The starting design was a nanobody set against a bacterial Imm33 domain-containing immunity protein. All structures and binding effects described here are computed predictions, not measurements.

Target sequence: MSKKFKLRADEIKDVAKGCGGCIATDMITVHGKKVGYMYRDEPRNDMDSGWCFMWGKESEKYMDDPSNHEIYDVNTIANYSPDIVEFLDAPYGSAFERNAEGKLVEIDD

Starting nanobody: QVQLVESGGALVQPGGSLRLSCAASGFTGIILGMRWYRQAPGKEREWVAGMFRSGGFISYEDSVKGRFTISRDDARNTVYLQMNSLKPEDTAVYYCNVRSRRSYWGQGTQVTVSS

Co-folded model of the target and the binder:
């Protein structure tokens, strides 16, 4: 059975268009969780932003299953969690997590 | 404390093979991604290969495609780089990089390809 995404394609607005592709876990797109941890590494190809987005509380077992994540347009993930948009230009190596107040803050690497 | 230890670097003839290992220990968080980099004399460090912890999203720098293979051994928490058909241009210090909550680097292992 195919995945049931929380947002339909016609519900996606252009909030981060042209930022490239990313990896994200199903906790965001299927279960509707906000991005709780995000990091940027060097792109794998010309279409990749280098971003990975996750809820941040996924178990090791969940993360070991390749069916629990996909490649998305960054804009798609920004529709689920619009507060990522202000950080999308961060340099490679950057990482962000939610603090106790629920705001994304940069982690020193 | 977090530790990444690369091993397997050696002097080999052109056309030879080596397998690099990166043993990861001391992590309190989930390891998310694993990558190999290299730095040749007089050059900047460059990305070589990477993979996500699930075994997915495996990718390679163009000059090593078809010759190098990144893999992971869950039982030993170890990342490998199998290097085949080695060329003098592959001579470099090879570094393991692991993404957990933070990004961590090993100290490197020297690979020298020379006749």
């Amino acid at each position: 059975m195919s995945k049931k995404f929380k947002l339909r394609a016609d519900e996606i607005k252009d909030v981060a268009k042209g930022c490239g592709g990313c990896i994200a876990t199903d906790m965001i797109t299927v279960h509707g969780k906000k991005v709780g941890y995000m990091y940027r590494d060097e792109p794998r190809n010309d279409m990749d932003s280098g971003w990975c987005f996750m809820w941040g509380k996924e178990s090791e077992k969940y993360m070991d299953d390749p069916s629990n994540h996909e490649i998305y347009d960054v804009n798609t993930i920004a529709n689920y969690s619009p507060d990522i948009v202000e950080f999308l230009d961060a340099p490679y190596g950057s990482a962000f997590e939610r603090n106790a107040e629920g705001k994304l803050v940069e982690i020193d690497d | 404390q977090v530790q990444l230890v690369e091993s397997g670097g050696a002097l080999v003839q052109p056309g030879g093979s080596l397998r690099l290992s990166c043993a990861a220990s001391g992590f309190t968080g989930i390891i998310l991604g694993m990558r190999w980099y290299r730095q040749a004399p007089g050059k900047e460090r460059e990305w070589v290969a990477g993979m996500f912890r699930s075994g997915g999203f495996i990718s390679y720098e163009d000059s090593v495609k078809g010759r190098f293979t990144i893999s992971r051994d869950d039982a030993r928490n170890t990342v490998y780089l199998q290097m085949n058909s080695l060329k003098p241009e592959d001579t470099a210090v090879y570094y393991c990089n692991v993404r957990s909550r933070r990004s961590y680097w090993g100290q490197g292992t020297q690979v020298t390809v020379s006749s």

Residues are numbered sequentially along each chain, not by an antibody scheme. The nanobody used all three CDRs on a largely acidic surface with exposed hydrophobic patches. In CDR1, Leu32 lay against the target's Tyr37, Tyr39 and Met54, while Arg35 paired with its Asp41 and Glu42. From CDR2, Phe57 covered target residues Ile23, His69, Glu70 and Ile71, and Arg53 reached Asp64 in a short helix. CDR3 hydrogen-bonded through its backbone to the target's Tyr37, with Arg99 and Arg101 meeting nearby carboxylates.

## Design 1: G56A

G56A, in CDR2, scored about level with the starting design. Gly56 had made no steady contact, and the added methyl group rested on the target's Pro66. Elsewhere, the binder's Arg102 gained a salt bridge to target Asp109, while its Arg35 lost one to Glu42. These changes may have offset each other, and the mutation was not kept.

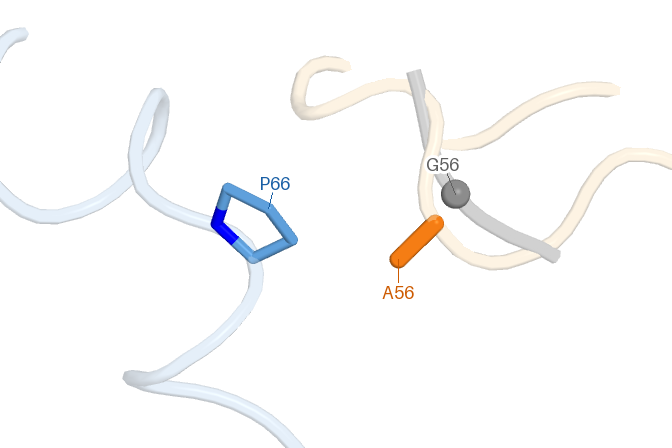
G56A beside the target's Pro66, with the old side chain in gray, the new one in orange and target residues in blue. Throughout, dashed lines are the polar contacts of just the one model drawn; a bond that most other predictions lack is treated as absent in the text.

## Design 2: L32F/R53K

The pair L32F/R53K came out behind the starting design in the prediction. Phe32 kept the leucine's partners on the target, Tyr37, Tyr39 and Met54, and extended to Met63. Lys53 preserved the salt bridge to target Asp64 but gave up the arginine's packing on Met63. The binder's Ile30 also changed partners, hinting at some rearrangement, but this design alone could not separate the two mutations.

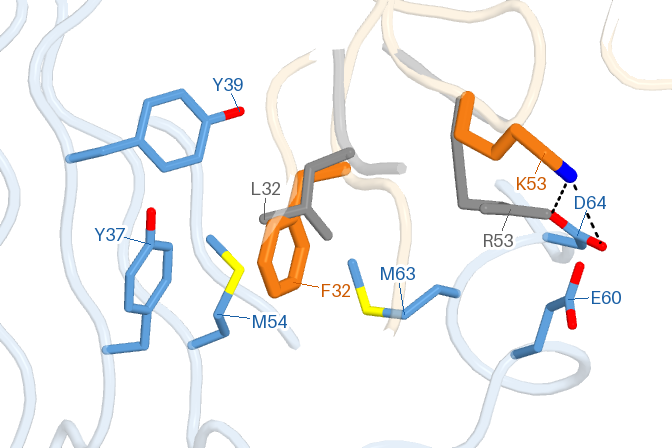
L32F/R53K with target residues Tyr37, Tyr39, Met54, Glu60, Met63 and Asp64.

## Design 3: R99Q

R99Q, in CDR3, was predicted to weaken binding. Arg99 had formed salt bridges with the target's Asp41 and Asp109 and a hydrogen bond to the Gly93 backbone. Glutamine stayed against target Tyr39 and hydrogen-bonded to Tyr37, but a shorter, neutral side chain cannot make those ion pairs. The binder's polar contacts with Glu42 also fell away, suggesting that Arg99 helped to seat this whole region.

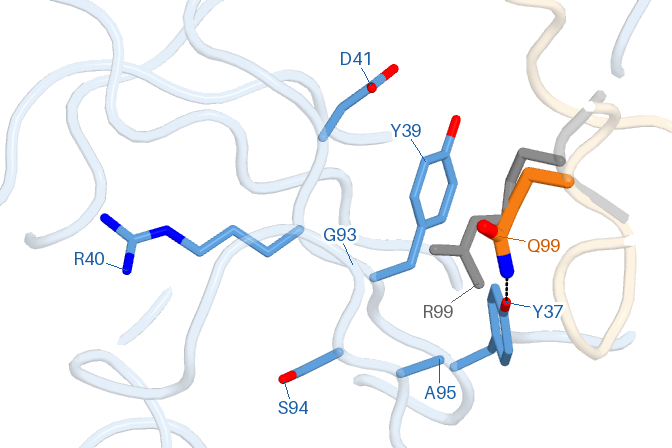
R99Q near the target's Tyr37, Tyr39, Asp41 and Gly93.

## Design 4: R53K

On its own, R53K scored below the starting design. The lysine formed salt bridges with both Glu60 and Asp64 of the target, yet neither it nor the binder's Phe52 packed on Met63 any longer. Positive charge was apparently not enough, perhaps because arginine's flat guanidinium offers a broader surface and more hydrogen-bond donors. This mutation could also account for the setback in design 2.

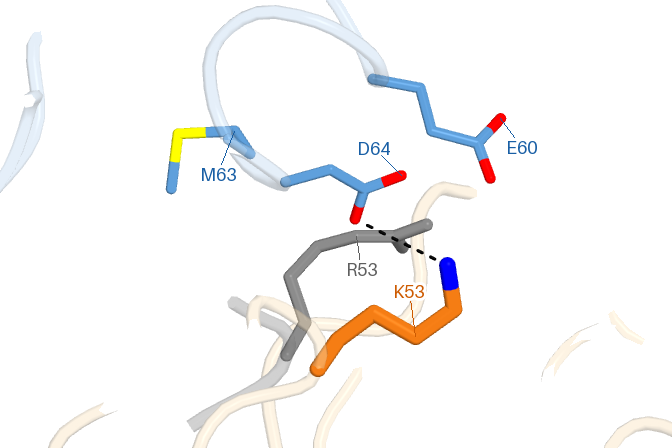
R53K facing the target's Glu60, Met63 and Asp64.

## Design 5: L32I/R102L

The calculation favored L32I/R102L over the starting design. Ile32 touched the same target residues as the leucine had: Tyr37, Tyr39 and Met54. In CDR3, Leu102 traded the arginine's hydrogen bond to the target's Asp108 backbone for packing on Ile107 and Asp109, and the binder's framework Trp47 settled against target Arg44. Covering Ile107 with a hydrophobic side chain is a plausible source of the gain, although neither mutation was tried alone. Both were carried forward in what became the best design so far.

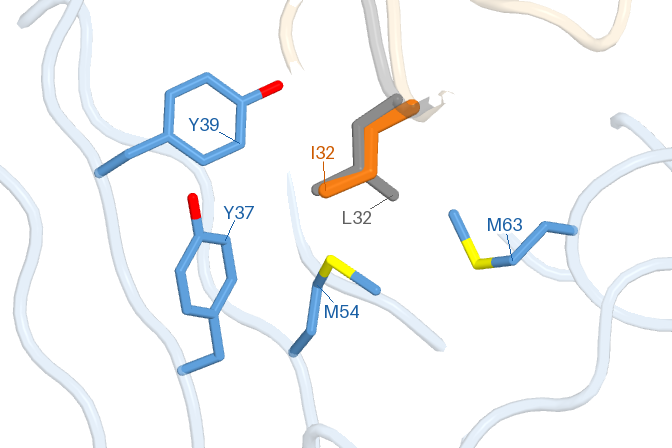
L32I among the target's Tyr37, Tyr39, Met54 and Met63.

## Design 6: R99Q

Repeated on this new background, R99Q scored far below the best design so far. Arg99 had been hydrogen-bonded to the target's Tyr37, stacked against Tyr39 and paired with Asp41. The glutamine variant could not be placed reliably on the target, so its contacts are unknown. As in design 3, the likeliest cause was the loss of a long cation able to reach Asp41.

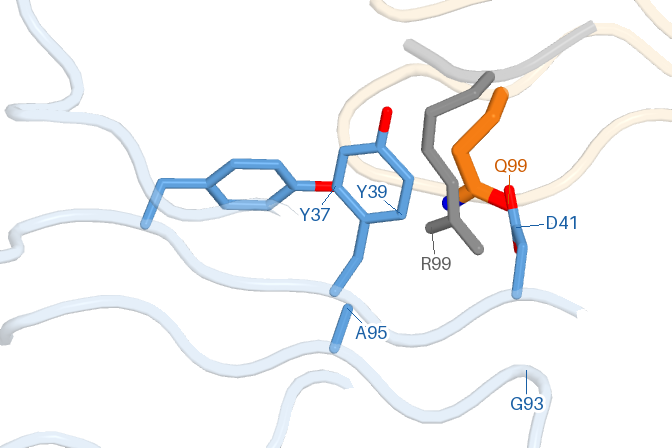
R99Q laid onto the earlier design's pose, near target residues Tyr37, Tyr39 and Asp41.

## Design 7: R35H/F57H

With R35H/F57H, the nanobody was expected to be a much weaker binder. Arg35 had engaged the target's Asp41 and Glu42, and Phe57 the patch around Ile23 and Ile71. Neither histidine found a stable partner, the nanobody shifted, and its own Tyr37 let go of target Glu42. Histidine is shorter than arginine, mostly uncharged, and more polar than phenylalanine, so either mutation could have been responsible.

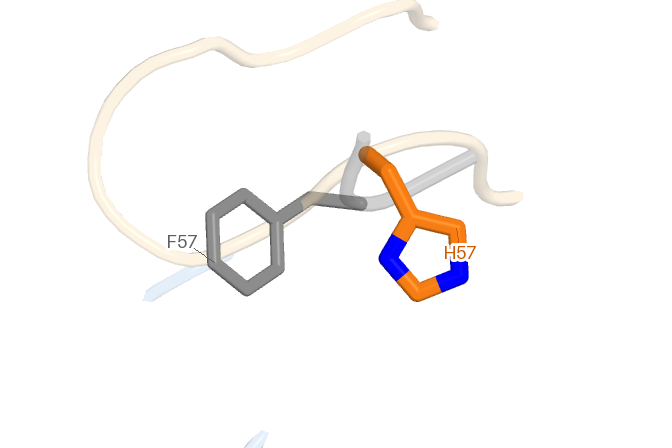
F57H, with the old binder laid onto the new pose and no target residue near enough to be drawn.

## Design 8: G56A

G56A, now added to L32I/R102L, came out ahead in the prediction. Where glycine had no lasting contact, alanine only grazed the target's Pro66 and His69. The binder's Ser54 gained a hydrogen bond to His69, however, and its Ile30 reached Met63. Alanine may have restrained the CDR2 loop in a useful shape, though the contacts do not clearly explain why it helped here and not in design 1. The mutation was kept, making L32I/G56A/R102L the best design so far.

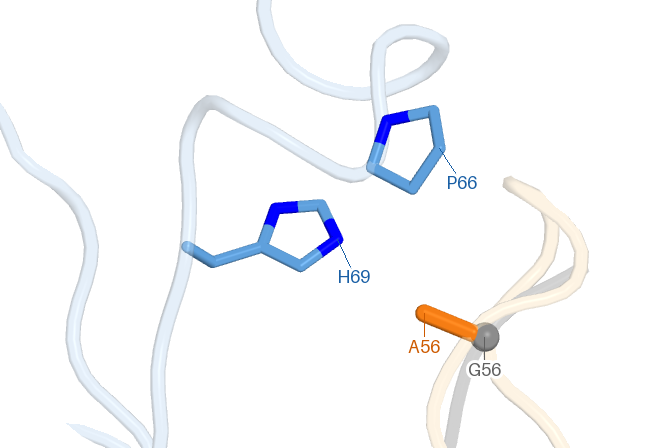
G56A next to the target's Pro66 and His69.

## Design 9: S54K

S54K, in CDR2, was disfavored by the calculation. Ser54 had fitted against the target's Asp64 and Pro66 while hydrogen-bonding to His69. Lysine made a salt bridge to Asp64 but lost the other two partners, and the binder's neighboring Arg53 no longer paired with Glu60. A small hydroxyl seemed to suit this spot better than an additional charge.

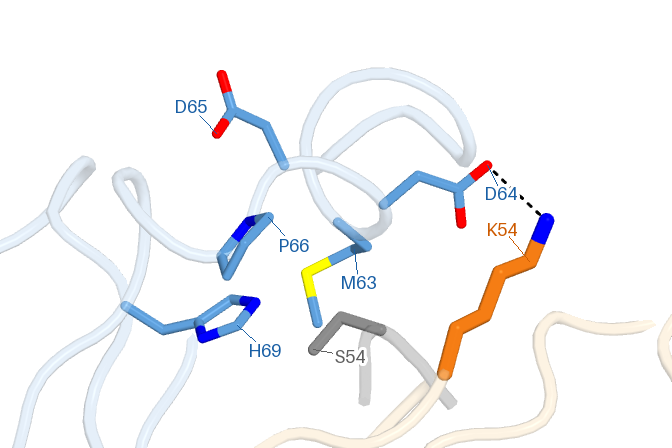
S54K with the target's Asp64, Pro66 and His69.

## Design 10: I32R

The prediction put I32R far behind the best design so far. Ile32 had rested on the target's Tyr39 and Met54, and with arginine no dependable binding arrangement emerged. Leucine, phenylalanine and isoleucine had all packed here, so the probable difficulty was burying a charge in a hydrophobic patch, however acidic the surrounding surface.

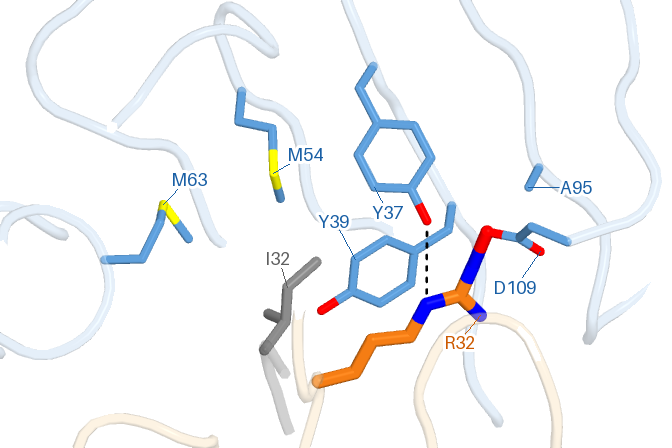
I32R in the region of target residues Tyr37, Tyr39, Met54 and Met63.

## Design 11: A56L/S100D

A56L/S100D was predicted to weaken binding greatly. Ala56 had just brushed the target's Pro66 and His69, and the backbone of Ser100, in CDR3, had hydrogen-bonded to target Tyr37. The variant's placement was too uncertain to read contacts from. Leucine may have crowded CDR2, or aspartate may have disturbed CDR3 beside an acidic surface, and the two possibilities could not be separated.

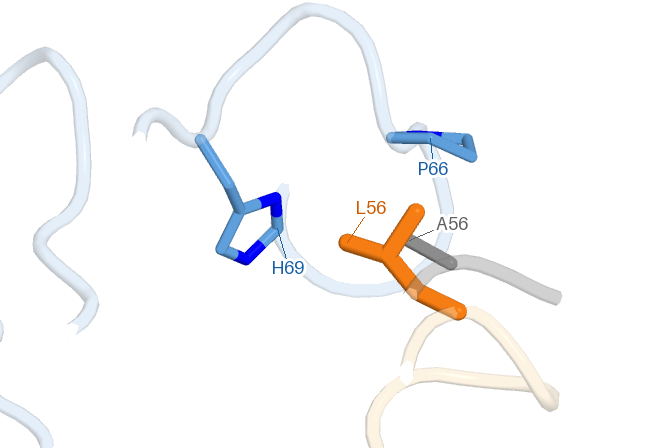
A56L beside the target's Pro66 and His69.

## Design 12: F57N

F57N scored well below the best design so far, a large drop. Asparagine still touched the target's Ile23 and hydrogen-bonded to Arg44, but it abandoned His69, Glu70 and Ile71, which the phenyl ring had covered. The binder's Ser54 and Trp47 also lost contacts with His69 and Arg44, respectively. A small amide apparently could not replace a broad nonpolar face.

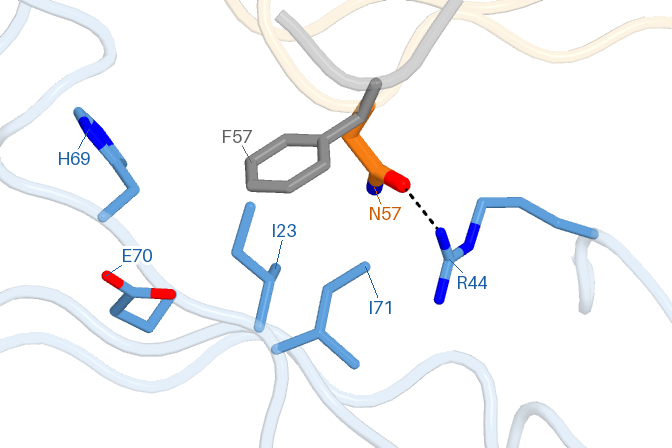
F57N with target residues Ile23, Arg44, His69, Glu70 and Ile71.

## Design 13: R53Q

The calculation strongly disfavored R53Q. Arg53 had formed salt bridges with both Glu60 and Asp64 on the target helix, whereas glutamine made only glancing contact with Asp64. The hydrogen bond from the binder's Ser54 to His69 disappeared as well. Together with the lysine result, this suggested that both the charge and the shape of arginine mattered.

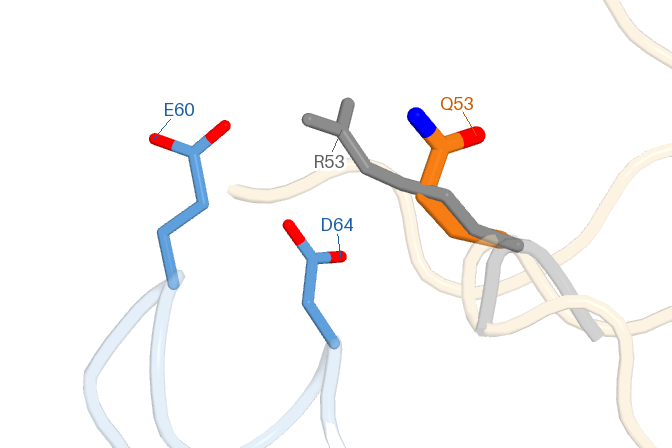
R53Q opposite the target's Glu60 and Asp64.

## Design 14: F57R

F57R also came out far behind in the prediction. The arginine kept contact with target Ile23 but turned toward Cys22 and Gly50, forming a salt bridge with Asp48 and a hydrogen bond to the Trp51 backbone. It thereby left His69, Glu70 and Ile71, as asparagine had. The new polar contacts seemingly did not repay the lost ring packing, and the binder's hydrogen bonds to Glu42 were lost too.

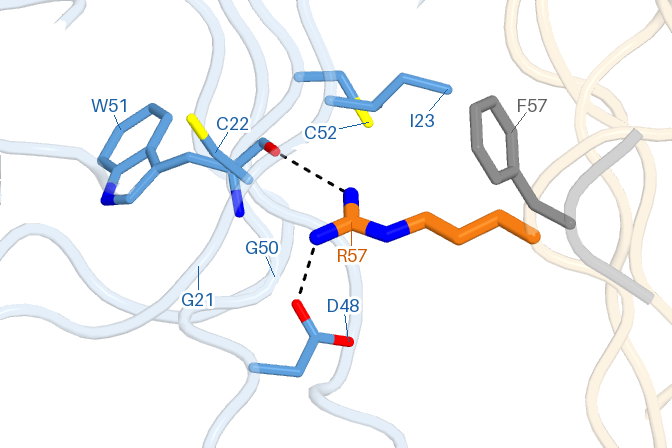
F57R near the target's Cys22, Ile23, Asp48, Gly50 and Trp51.

## Design 15: S59T/S100K

Combining S59T and S100K gave a much weaker predicted binder. The binder's Ser59, in CDR2, had lain against target Arg44, and Ser100 had made its backbone bond to target Tyr37. No trustworthy model of the complex resulted. Since both designs that altered Ser100 fared this way, with opposite charges, that position may need a small residue, but each carried a second mutation.

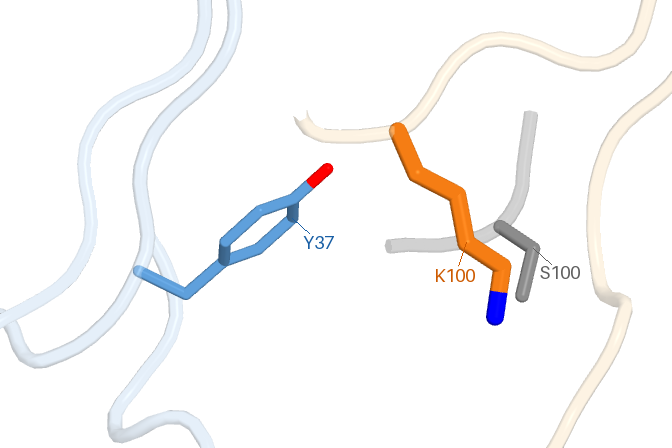
S100K laid onto the earlier design's pose, beside the target's Tyr37.

## Design 16: I30L/S54Y

I30L/S54Y scored far below the best design so far. In CDR1, Leu30 retained the target's Glu60 and Met63 but lost its Ser59. Tyr54 kept all of the serine's partners, including the hydrogen bond to His69. Farther away, the binder's Phe57 lost Glu70 and its Trp47 lost Arg44. The bulky tyrosine may have nudged CDR2, but the contacts explain the size of the drop poorly, and neither mutation can be singled out.

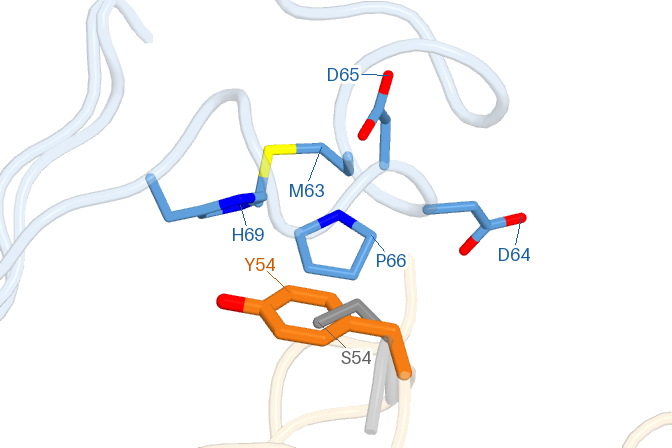
S54Y against the target's Asp64, Pro66 and His69.

## Design 17: R35K/S54P

R35K/S54P was heavily disfavored by the calculation. Lys35 formed salt bridges with the target's Asp41 and Glu42 in place of the arginine's hydrogen bond to the Glu42 backbone, while the binder's Arg99 lost its own pairing with Asp41. Pro54 touched target Pro66 and His69 but lost Asp64 and, lacking a hydroxyl, the hydrogen bond to His69. Competition for Asp41 or a distorted CDR2 loop could each have contributed.

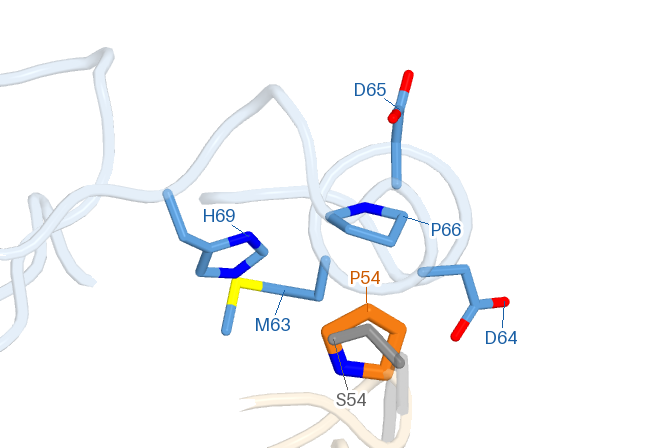
S54P near the target's Asp64, Pro66 and His69.

## The resulting nanobody

The best design overall was design 8, carrying L32I/G56A/R102L. It scored far above the starting nanobody, and its interface was predicted with confidence.

Final sequence: QVQLVESGGALVQPGGSLRLSCAASGFTGIIIGMRWYRQAPGKEREWVAGMFRSGAFISYEDSVKGRFTISRDDARNTVYLQMNSLKPEDTAVYYCNVRSRLSYWGQGTQVTVSS

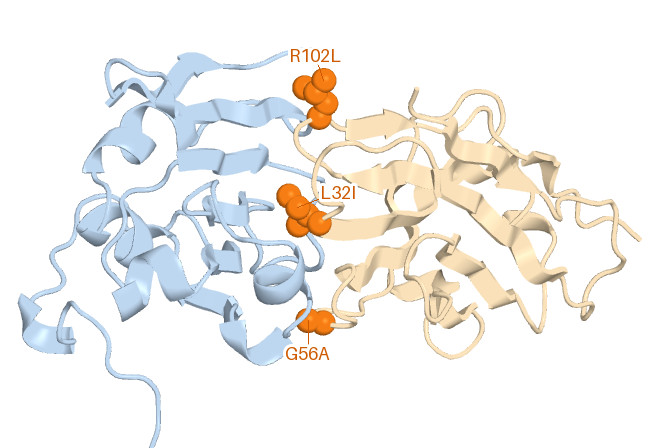
The whole final complex, with the target in pale blue, the binder in pale orange and the side chains that differ from the start as orange spheres.

## What this target wants

The predictions favor hydrophobic side chains on the target's nonpolar patches. The binder's Phe57, over Ile23, His69 and Ile71, was the clearest case, since every replacement tried did much worse. Position 32 suited an aliphatic residue against target Tyr39 and Met54, and Leu102 covered Ile107, although Ile32 and Leu102 were only ever introduced together.

Around those patches, the calculations favor arginine at binder position 53, facing Glu60 and Asp64, and at 99, facing Tyr39 and Asp41. Arg35 beside target Glu42 also looks worth keeping, though it was changed only alongside other mutations. Small residues were preferred in CDR2: serine at 54 to hydrogen-bond with His69, and alanine at 56, whose benefit depended on the background. Ser100, with its backbone bound to target Tyr37, may also need to stay small.

The predictions argue against charged or polar residues at 32 and 57, against replacing Arg53 or Arg99 with glutamine, and against treating lysine as equivalent to arginine at 53. Even on this acidic target, a new salt bridge did not help when it came at the cost of existing packing or hydrogen bonds.